Substitutions in a nanobody against a bacterial DUF309 protein

The nanobody covered a helical surface of a bacterial DUF309 domain-containing protein, where tryptophans and aliphatic side chains lay among charged and polar ones. All structures and binding effects described here were computed, and it would take experiments to confirm them.

Target sequence: MREDTEHLEVAYREGLRLFNAGHYWHAHEQWEYCWLRVEGEAATFYKAIIQTAAALVKWQQGNRRGLALNWAKSRQRLLSLPRHYQGLDLVKLRQAMDALDDGASEAPPVLMVVQ

Starting nanobody: QVQLVESGGGLVQAGGSLRLSCAASGRTSRLYAMGWFRQAQGKEREFVATIRVLTDFEYYTNSVKGRFTISRDDATNTVYLQMNSLKPEDTAIYYCAALLSPYSRDYHRPEAYDYWGQGTQVTVSS

A model of the two together, with the target as the first chain:
């Protein structure tokens, strides 16, 4: 049955759109749908981008401790994955988030799917 | 296949504090949320607070906001409800609940939750 796969792809892409629009709370909800329906490396990936979105919610609230705590969890998961996963460059994601967490940047990451 | 065990209920004077605990065991790898509901005598079970397992995002009903804090210990799959500035109106049986499927807009409804604890009585005297 391919319908669940199509719904997963829709939720994934909608999450990317929401994330890039700065709607991190809503992005994480789309990806939670995906996380609970996949296993293995894919589950790790979704957990990581969900936690990245959560870190950015905290950042938008001015809560630097909440940013750091959520990002630390996500960062650890991202390190266990290949550089490119589901069209995203995870090294670039980590670099942008590290810069935000360190205070070296105020520019949040943009998630671009490279095909 | 998730078991929930509450503790921490009791009798307290108005203005006092209590801390409830709920330990989850069993097949917890797909838990989406854990939360607290309460039921006063003669009333329907109502939402108090919930926490998302992955992100620790917290949600509260309006009447407890600022007074109650939900938190979670990831290592032990335990959820806590710190209840401060307690009022007689907070008197109820408090139930721990766990949700496996993400019904994000319905998590404040008891019908959305898959597993329930036995409840713990909280009594706030004036």
């Amino acid at each position: 049955m391919r319908e669940d796969t199509e719904h997963l792809e829709v939720a994934y892409r909608e999450g990317l759109r929401l994330f890039n629009a700065g709607h991190y709370w809503h992005a994480h909800e789309q990806w939670e749908y995906c996380w609970l329906r996949v296993e293995g490396e894919a589950a790790t990936f979704y957990k990581a981008i969900i936690q990245t979105a959560a870190a950015l919610v905290k950042w938008q609230q001015g809560n630097r401790r909440g940013l750091a705590l959520n990002w630390a969890k996500s960062r650890q998961r991202l390190l266990s994955l290949p550089r490119h996963y589901q069209g995203l460059d995870l090294v670039k994601l980590r670099q942008a988030m590290d810069a935000l967490d360190d205070g070296a940047s105020e520019a949040p990451p943009v998630l671009m799917v490279v095909q | 296949q998730v078991q929930l065990v509450e503790s921490g209920g009791g009798l307290v004077q108005a203005g006092g504090s209590l801390r409830l605990s709920c330990a989850a065991s069993g097949r917890t790898s797909r838990l989406y949320a854990m939360g607290w509901f309460r039921q006063a005598q003669g009333k329907e079970r109502e939402f108090v607070a919930t926490i998302r397992v992955l992100t620790d995002f917290e949600y509260y009903t309006n009447s407890v906001k600022g007074r109650f804090t939900i938190s979670r210990d990831d290592a032990t799959n335990t959820v806590y409800l710190q209840m401060n500035s307690l009022k007689p109106e907070d008197t109820a049986i408090y139930y721990c609940a766990a949700l496996l499927s993400p019904y994000s807009r319905d998590y404040h409804r008891p019908e959305a939750y898959d597993y329930w604890g036995q409840g713990t009585q909280v009594t706030v005297s004036s």

Numbering is sequential along each chain, with no antibody scheme applied. The binder initially made contact through Y32 in CDR1, R52, L54, T55, F57 and Y59 in CDR2, and P102 in CDR3. Each mutant was built from and compared with the best binder so far, the incumbent.

The first mutant, S104D, changed a CDR3 serine with no stable target contact. Its rank was essentially unchanged. The aspartate found no partner either, which probably explains why the added charge mattered so little.

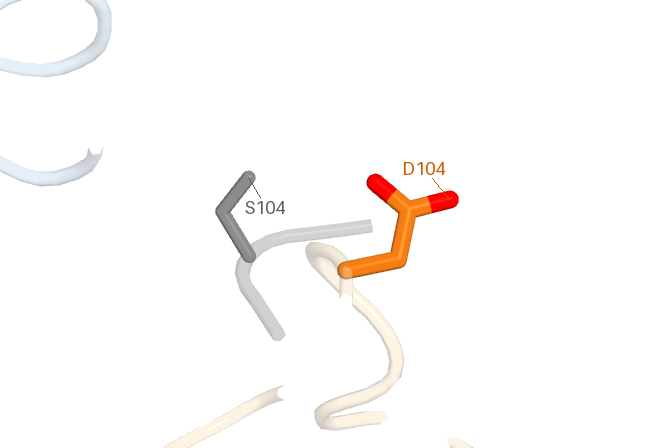
S104D with the old binder overlaid on the new pose, the old side chain gray and the new orange; target residues, blue in other close-ups, are too distant to appear. In every panel, a dashed line is a polar contact in that particular model; the text goes by what most predictions agree on, which may be fewer bonds.

F57Y added a hydroxyl to the CDR2 ring that rested against the target's W25, H28, A54 and V57. The predicted loss was large, and the binder could no longer be placed reliably. This mostly nonpolar patch may have offered neither room nor a hydrogen-bond partner for the hydroxyl.

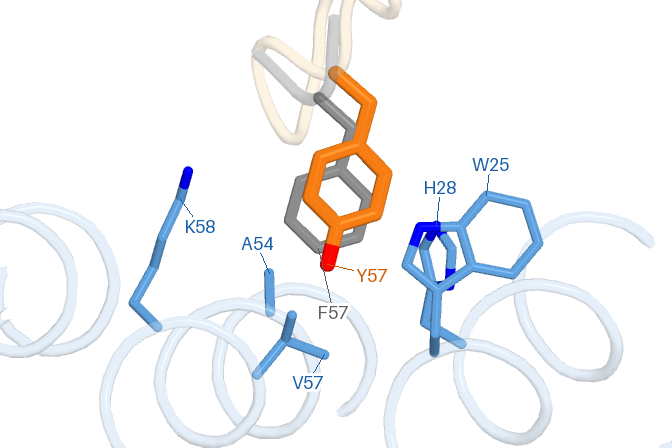
F57Y beside target W25, H28, A54, V57 and K58.

R30T/Y32H/L54F spanned CDR1 and CDR2. R30 had no lasting contact, Y32 hydrogen-bonded to target E32 and lay against it and L36, and L54 sat among target W35, K47, I50 and Q51. The mutant ranked far worse, with no dependable binding mode. Crowding at 54 or a disturbed bond at 32 could have been responsible.

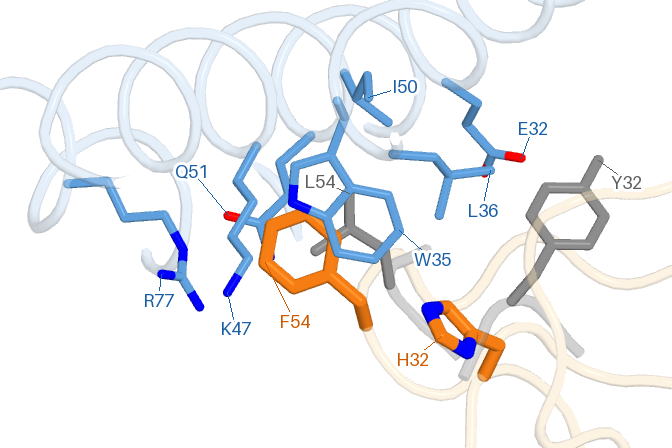
L54F and Y32H with target residues including E32, W35, L36 and Q51.

In T55S/F57Y/P102S, the tyrosine substitution was joined by changes to T55, which touched target A54, and P102, which touched target L36. The set was predicted to be severely damaging and gave no trustworthy complex. F57Y had done as much alone, so the serines could not be judged.

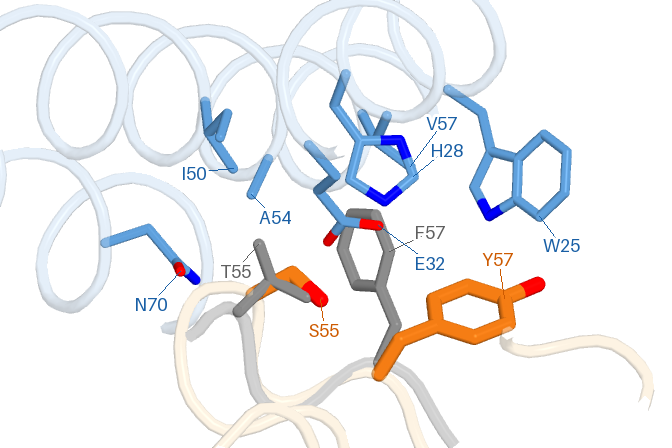
F57Y and T55S with target residues including W25, H28, A54 and N70.

R52Y/T55V/P102W replaced the arginine that formed a salt bridge with target E32, along with the residues against target A54 and L36. A large predicted loss followed, and the binder's placement became uncertain. Removing the positive charge was one plausible cause, and the bulk of tryptophan another.

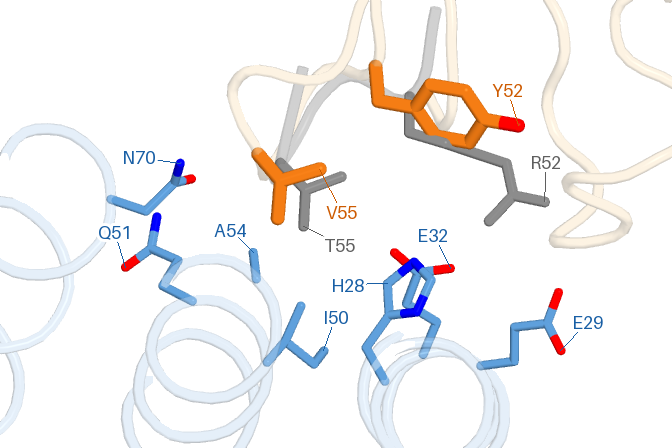
T55V and R52Y with target residues including H28, E32 and A54.

S104Y put an aromatic ring in place of the noncontacting CDR3 serine. It ranked about level with the incumbent. Like aspartate, tyrosine made no persistent contact, suggesting that this position lay outside the interface.

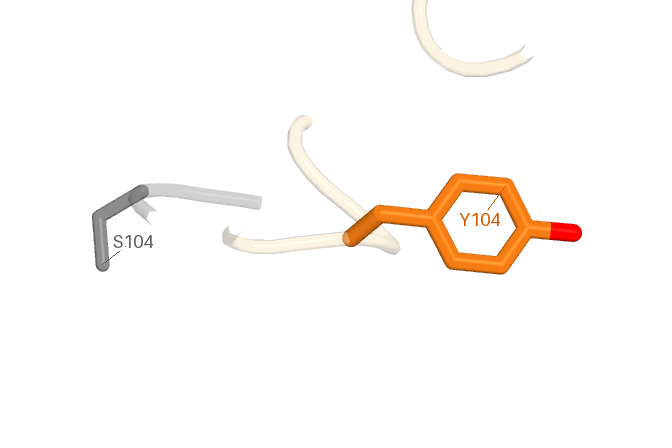
S104Y with the old binder overlaid on the new pose and no target residue in range.

S29Q lengthened a CDR1 side chain that had no regular partner on the target. The substitution was predicted to be tolerated. Despite its longer reach, glutamine gained no stable contact, and the starting design remained the incumbent.

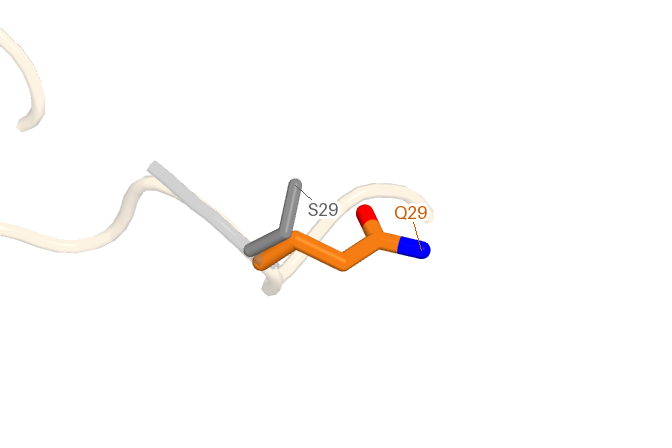
S29Q, with no target residue near enough to draw.

L54W enlarged the CDR2 leucine that nestled among target W35, K47, I50 and Q51 while its backbone hydrogen-bonded to Q51. This mutant ranked far worse. No reliable pose emerged, but a reasonable inference is that the indole was too large for a site that accommodated leucine.

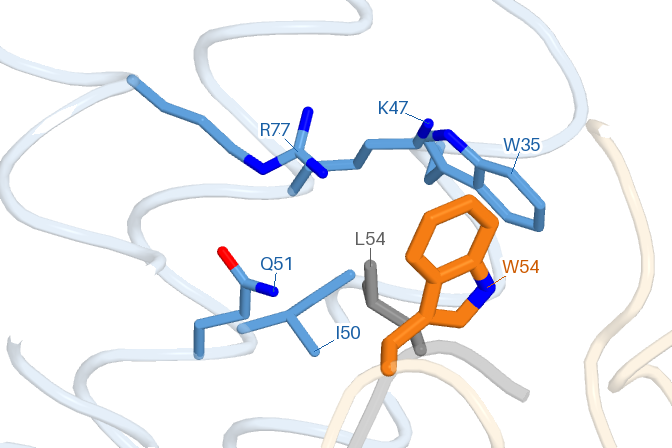
L54W amid target W35, K47, I50, Q51 and R77.

Y32L/T55I/F57I put aliphatic residues in place of the tyrosine bonded to target E32, the threonine on A54 and the phenylalanine on the W25 patch. The result was a large predicted loss, without a well-defined complex. Isoleucine branches close to the backbone and may have fitted poorly, although the tyrosine ring was lost at the same time.

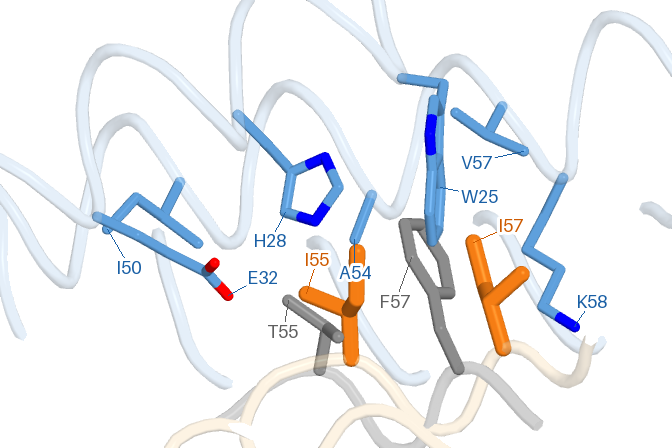
F57I and T55I with target residues including W25, H28, A54 and V57.

L54F/S101A/H108S changed the leucine beside target W35 and I50, plus two CDR3 residues without stable contacts. It was predicted to be highly damaging, and its binding geometry was unresolved. Suspicion fell on L54F as the only interface substitution, consistent with L54W, though it was never tested alone.

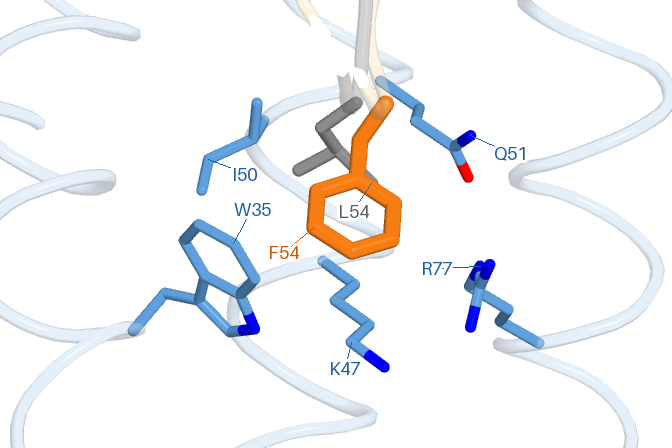
L54F near target W35, K47, I50, Q51 and R77.

R52K exchanged one positive residue for another at the CDR2 salt bridge to target E32. It ranked better and became the incumbent. Lysine kept the bridge, packed against E32 and added a hydrogen bond to target H28. Its compact amino group probably fitted between those residues more easily than arginine's broad guanidinium.

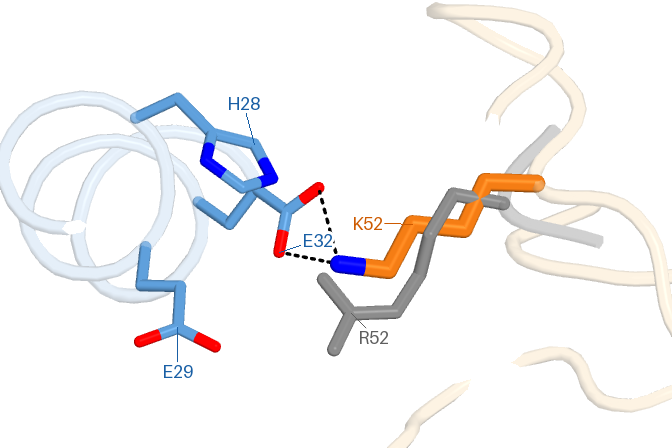
R52K facing target H28, E29 and E32.

L54V/D56F/Y59K altered CDR2, where the incumbent's L54 occupied the site by target W35, D56 formed a salt bridge with target K73, and Y59 leaned on target W25. The predicted loss was large, leaving no credible pose to inspect. Shortening the leucine, removing the acid and giving up the ring could each have cost an interaction.

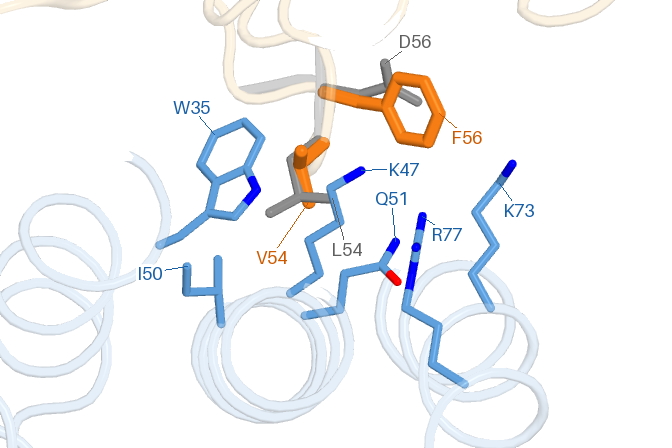
L54V and D56F with target residues including W35, I50, Q51 and K73.

K52Y/L54Y/F57A replaced the lysine linking target H28 and E32 and the hydrophobic residues at the W35 and W25 sites. It ranked far below the incumbent and could not be positioned with confidence. Lost charge, extra bulk at 54 and an underfilled site at 57 were all possible reasons.

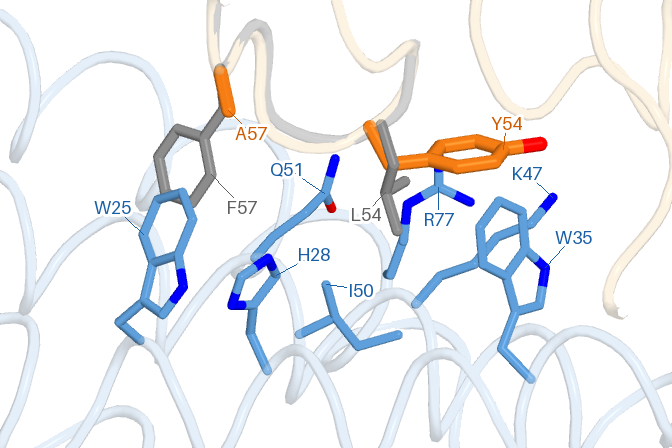
L54Y and F57A, with the mutant overlaid on the earlier pose, near target residues including W25, H28, W35 and I50.

Y103F removed the hydroxyl from a CDR3 tyrosine that only grazed target R37. There was no appreciable predicted gain or loss, and it was not kept. Phenylalanine brushed R37 just as lightly, so the hydroxyl apparently contributed little.

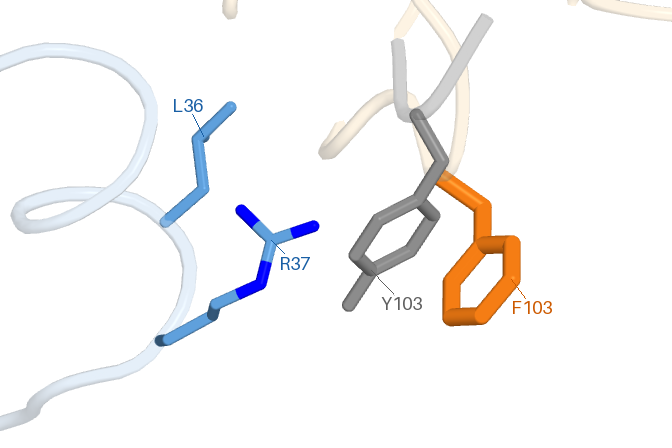
Y103F near target L36 and R37.

F57L substituted a smaller aliphatic side chain for the ring, which in the incumbent contacted target W25, H28, A54, V57 and K58. It was predicted to be advantageous and was carried forward with R52K. Leucine retained all those partners except K58, and binder T55 gained a backbone hydrogen bond to target N70. A smaller but still hydrophobic residue may have let CDR2 settle more comfortably, which would also fit the loss with tyrosine.

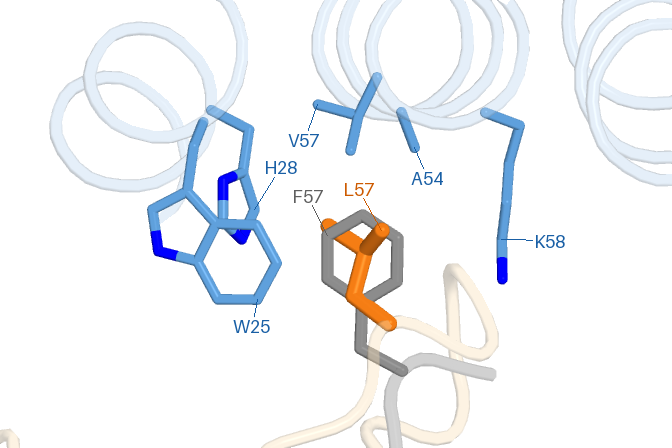
F57L against target W25, H28, A54, V57 and K58.

Y32F/Y103K/S104D changed the CDR1 tyrosine, then hydrogen-bonded to target E32 and packed against E32, W35 and L36, and two CDR3 residues that lacked steady contacts. A predicted gain made this the incumbent. F32 kept the packing without the hydrogen bond, K103 skimmed target R37, D104 remained unengaged, and binder T55 picked up packing against target Q51. The hydroxyl thus seemed dispensable, but the contacts did not reveal which substitution brought the gain.

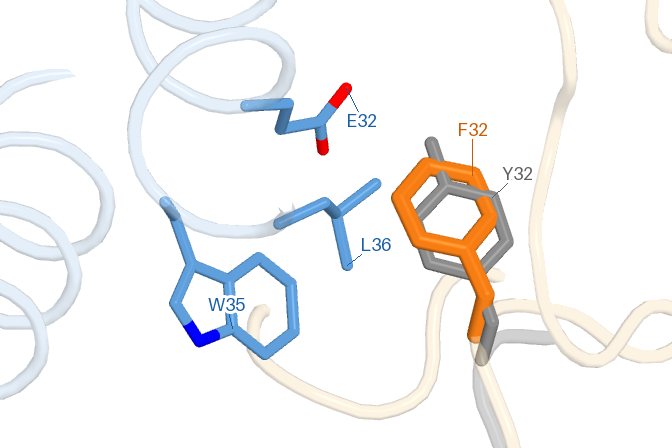
Y32F alongside target E32, W35 and L36.

L99M/P102V/R105G lay within CDR3, where L99 had no stable contact, P102 rested on target L36, and R105 by then lay against target Q30. The mutant ranked worse. M99 made no lasting contact, V102 scarcely reached L36, and G105 lost Q30. Thinner packing was a likely cause, and removing a proline while adding a glycine may also have loosened the loop.

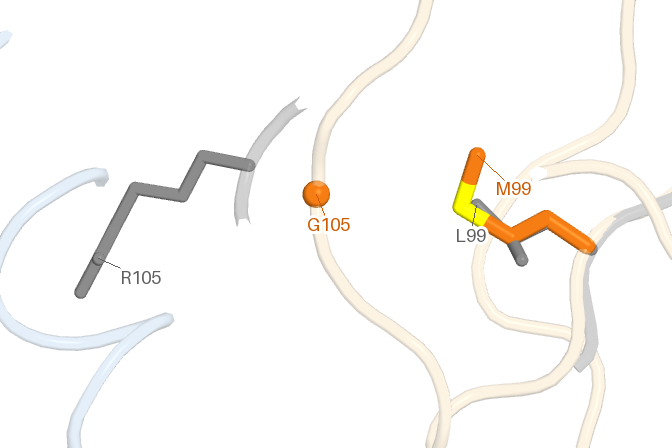
R105G and L99M with the old binder overlaid on the new pose and no target residue close enough to show.

F32L/L57I/Y59I replaced the ring on target E32, W35 and L36, the leucine on target W25, H28, A54 and V57, and the tyrosine on W25. It was predicted to be strongly damaging. L32 kept only E32 and I57 lost V57, while I59 still touched W25. Binder T55 also lost its packing on Q51, and a new hydrogen bond from binder R30 to the backbone of target V38 apparently could not offset the poorer fit.

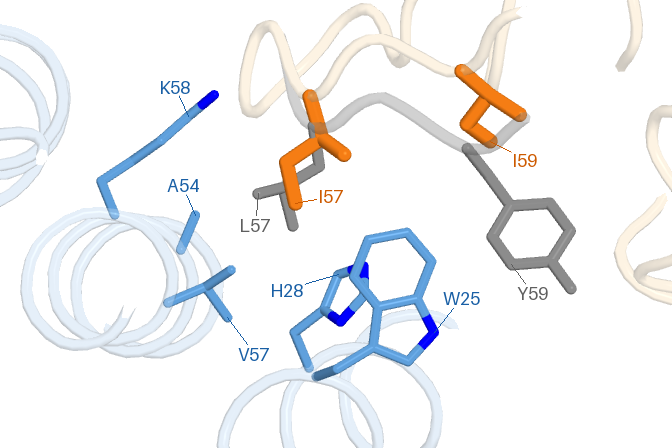
L57I and Y59I by target W25, H28, A54, V57 and K58.

The best design overall was Y32F/R52K/F57L/Y103K/S104D. It ranked far better than the starting nanobody, and its interface was predicted with moderate confidence.

Final nanobody: QVQLVESGGGLVQAGGSLRLSCAASGRTSRLFAMGWFRQAQGKEREFVATIKVLTDLEYYTNSVKGRFTISRDDATNTVYLQMNSLKPEDTAIYYCAALLSPKDRDYHRPEAYDYWGQGTQVTVSS

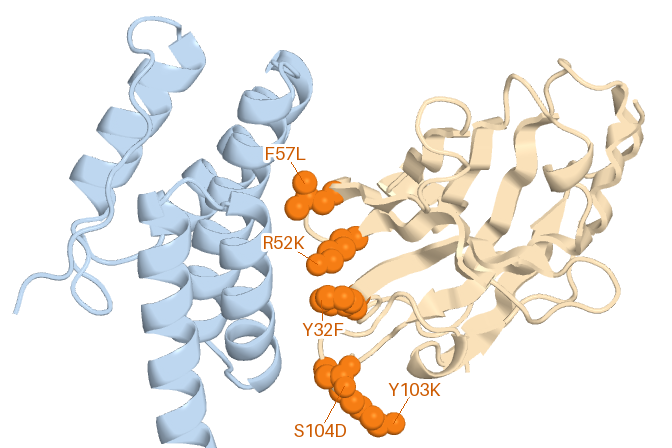
The whole final complex, with the target pale blue, the binder pale orange and side chains that differ from the start as orange spheres.

Against this target, the predictions favored an interface centered on CDR2, with moderately sized side chains. They preferred lysine at 52 to engage target E32 and H28, leucine at 54 among W35, K47, I50 and Q51, and leucine at 57 on W25, H28, A54 and V57. Support came from an aromatic ring at 32 against target E32, W35 and L36, and from binder T55 by Q51, A54 and N70, Y59 on W25, P102 on L36 and R105 on Q30, although these positions were only changed in combinations. Binder positions 29, 103 and 104 accepted the substitutions tried.

The clearest things to avoid were tryptophan at 54 and tyrosine at 57, each a large predicted loss alone. Combined substitutions argued more tentatively against other replacements of L54, isoleucine or alanine at 57, leucine at 32, removing the charge at 52 and stripping away the CDR3 contacts.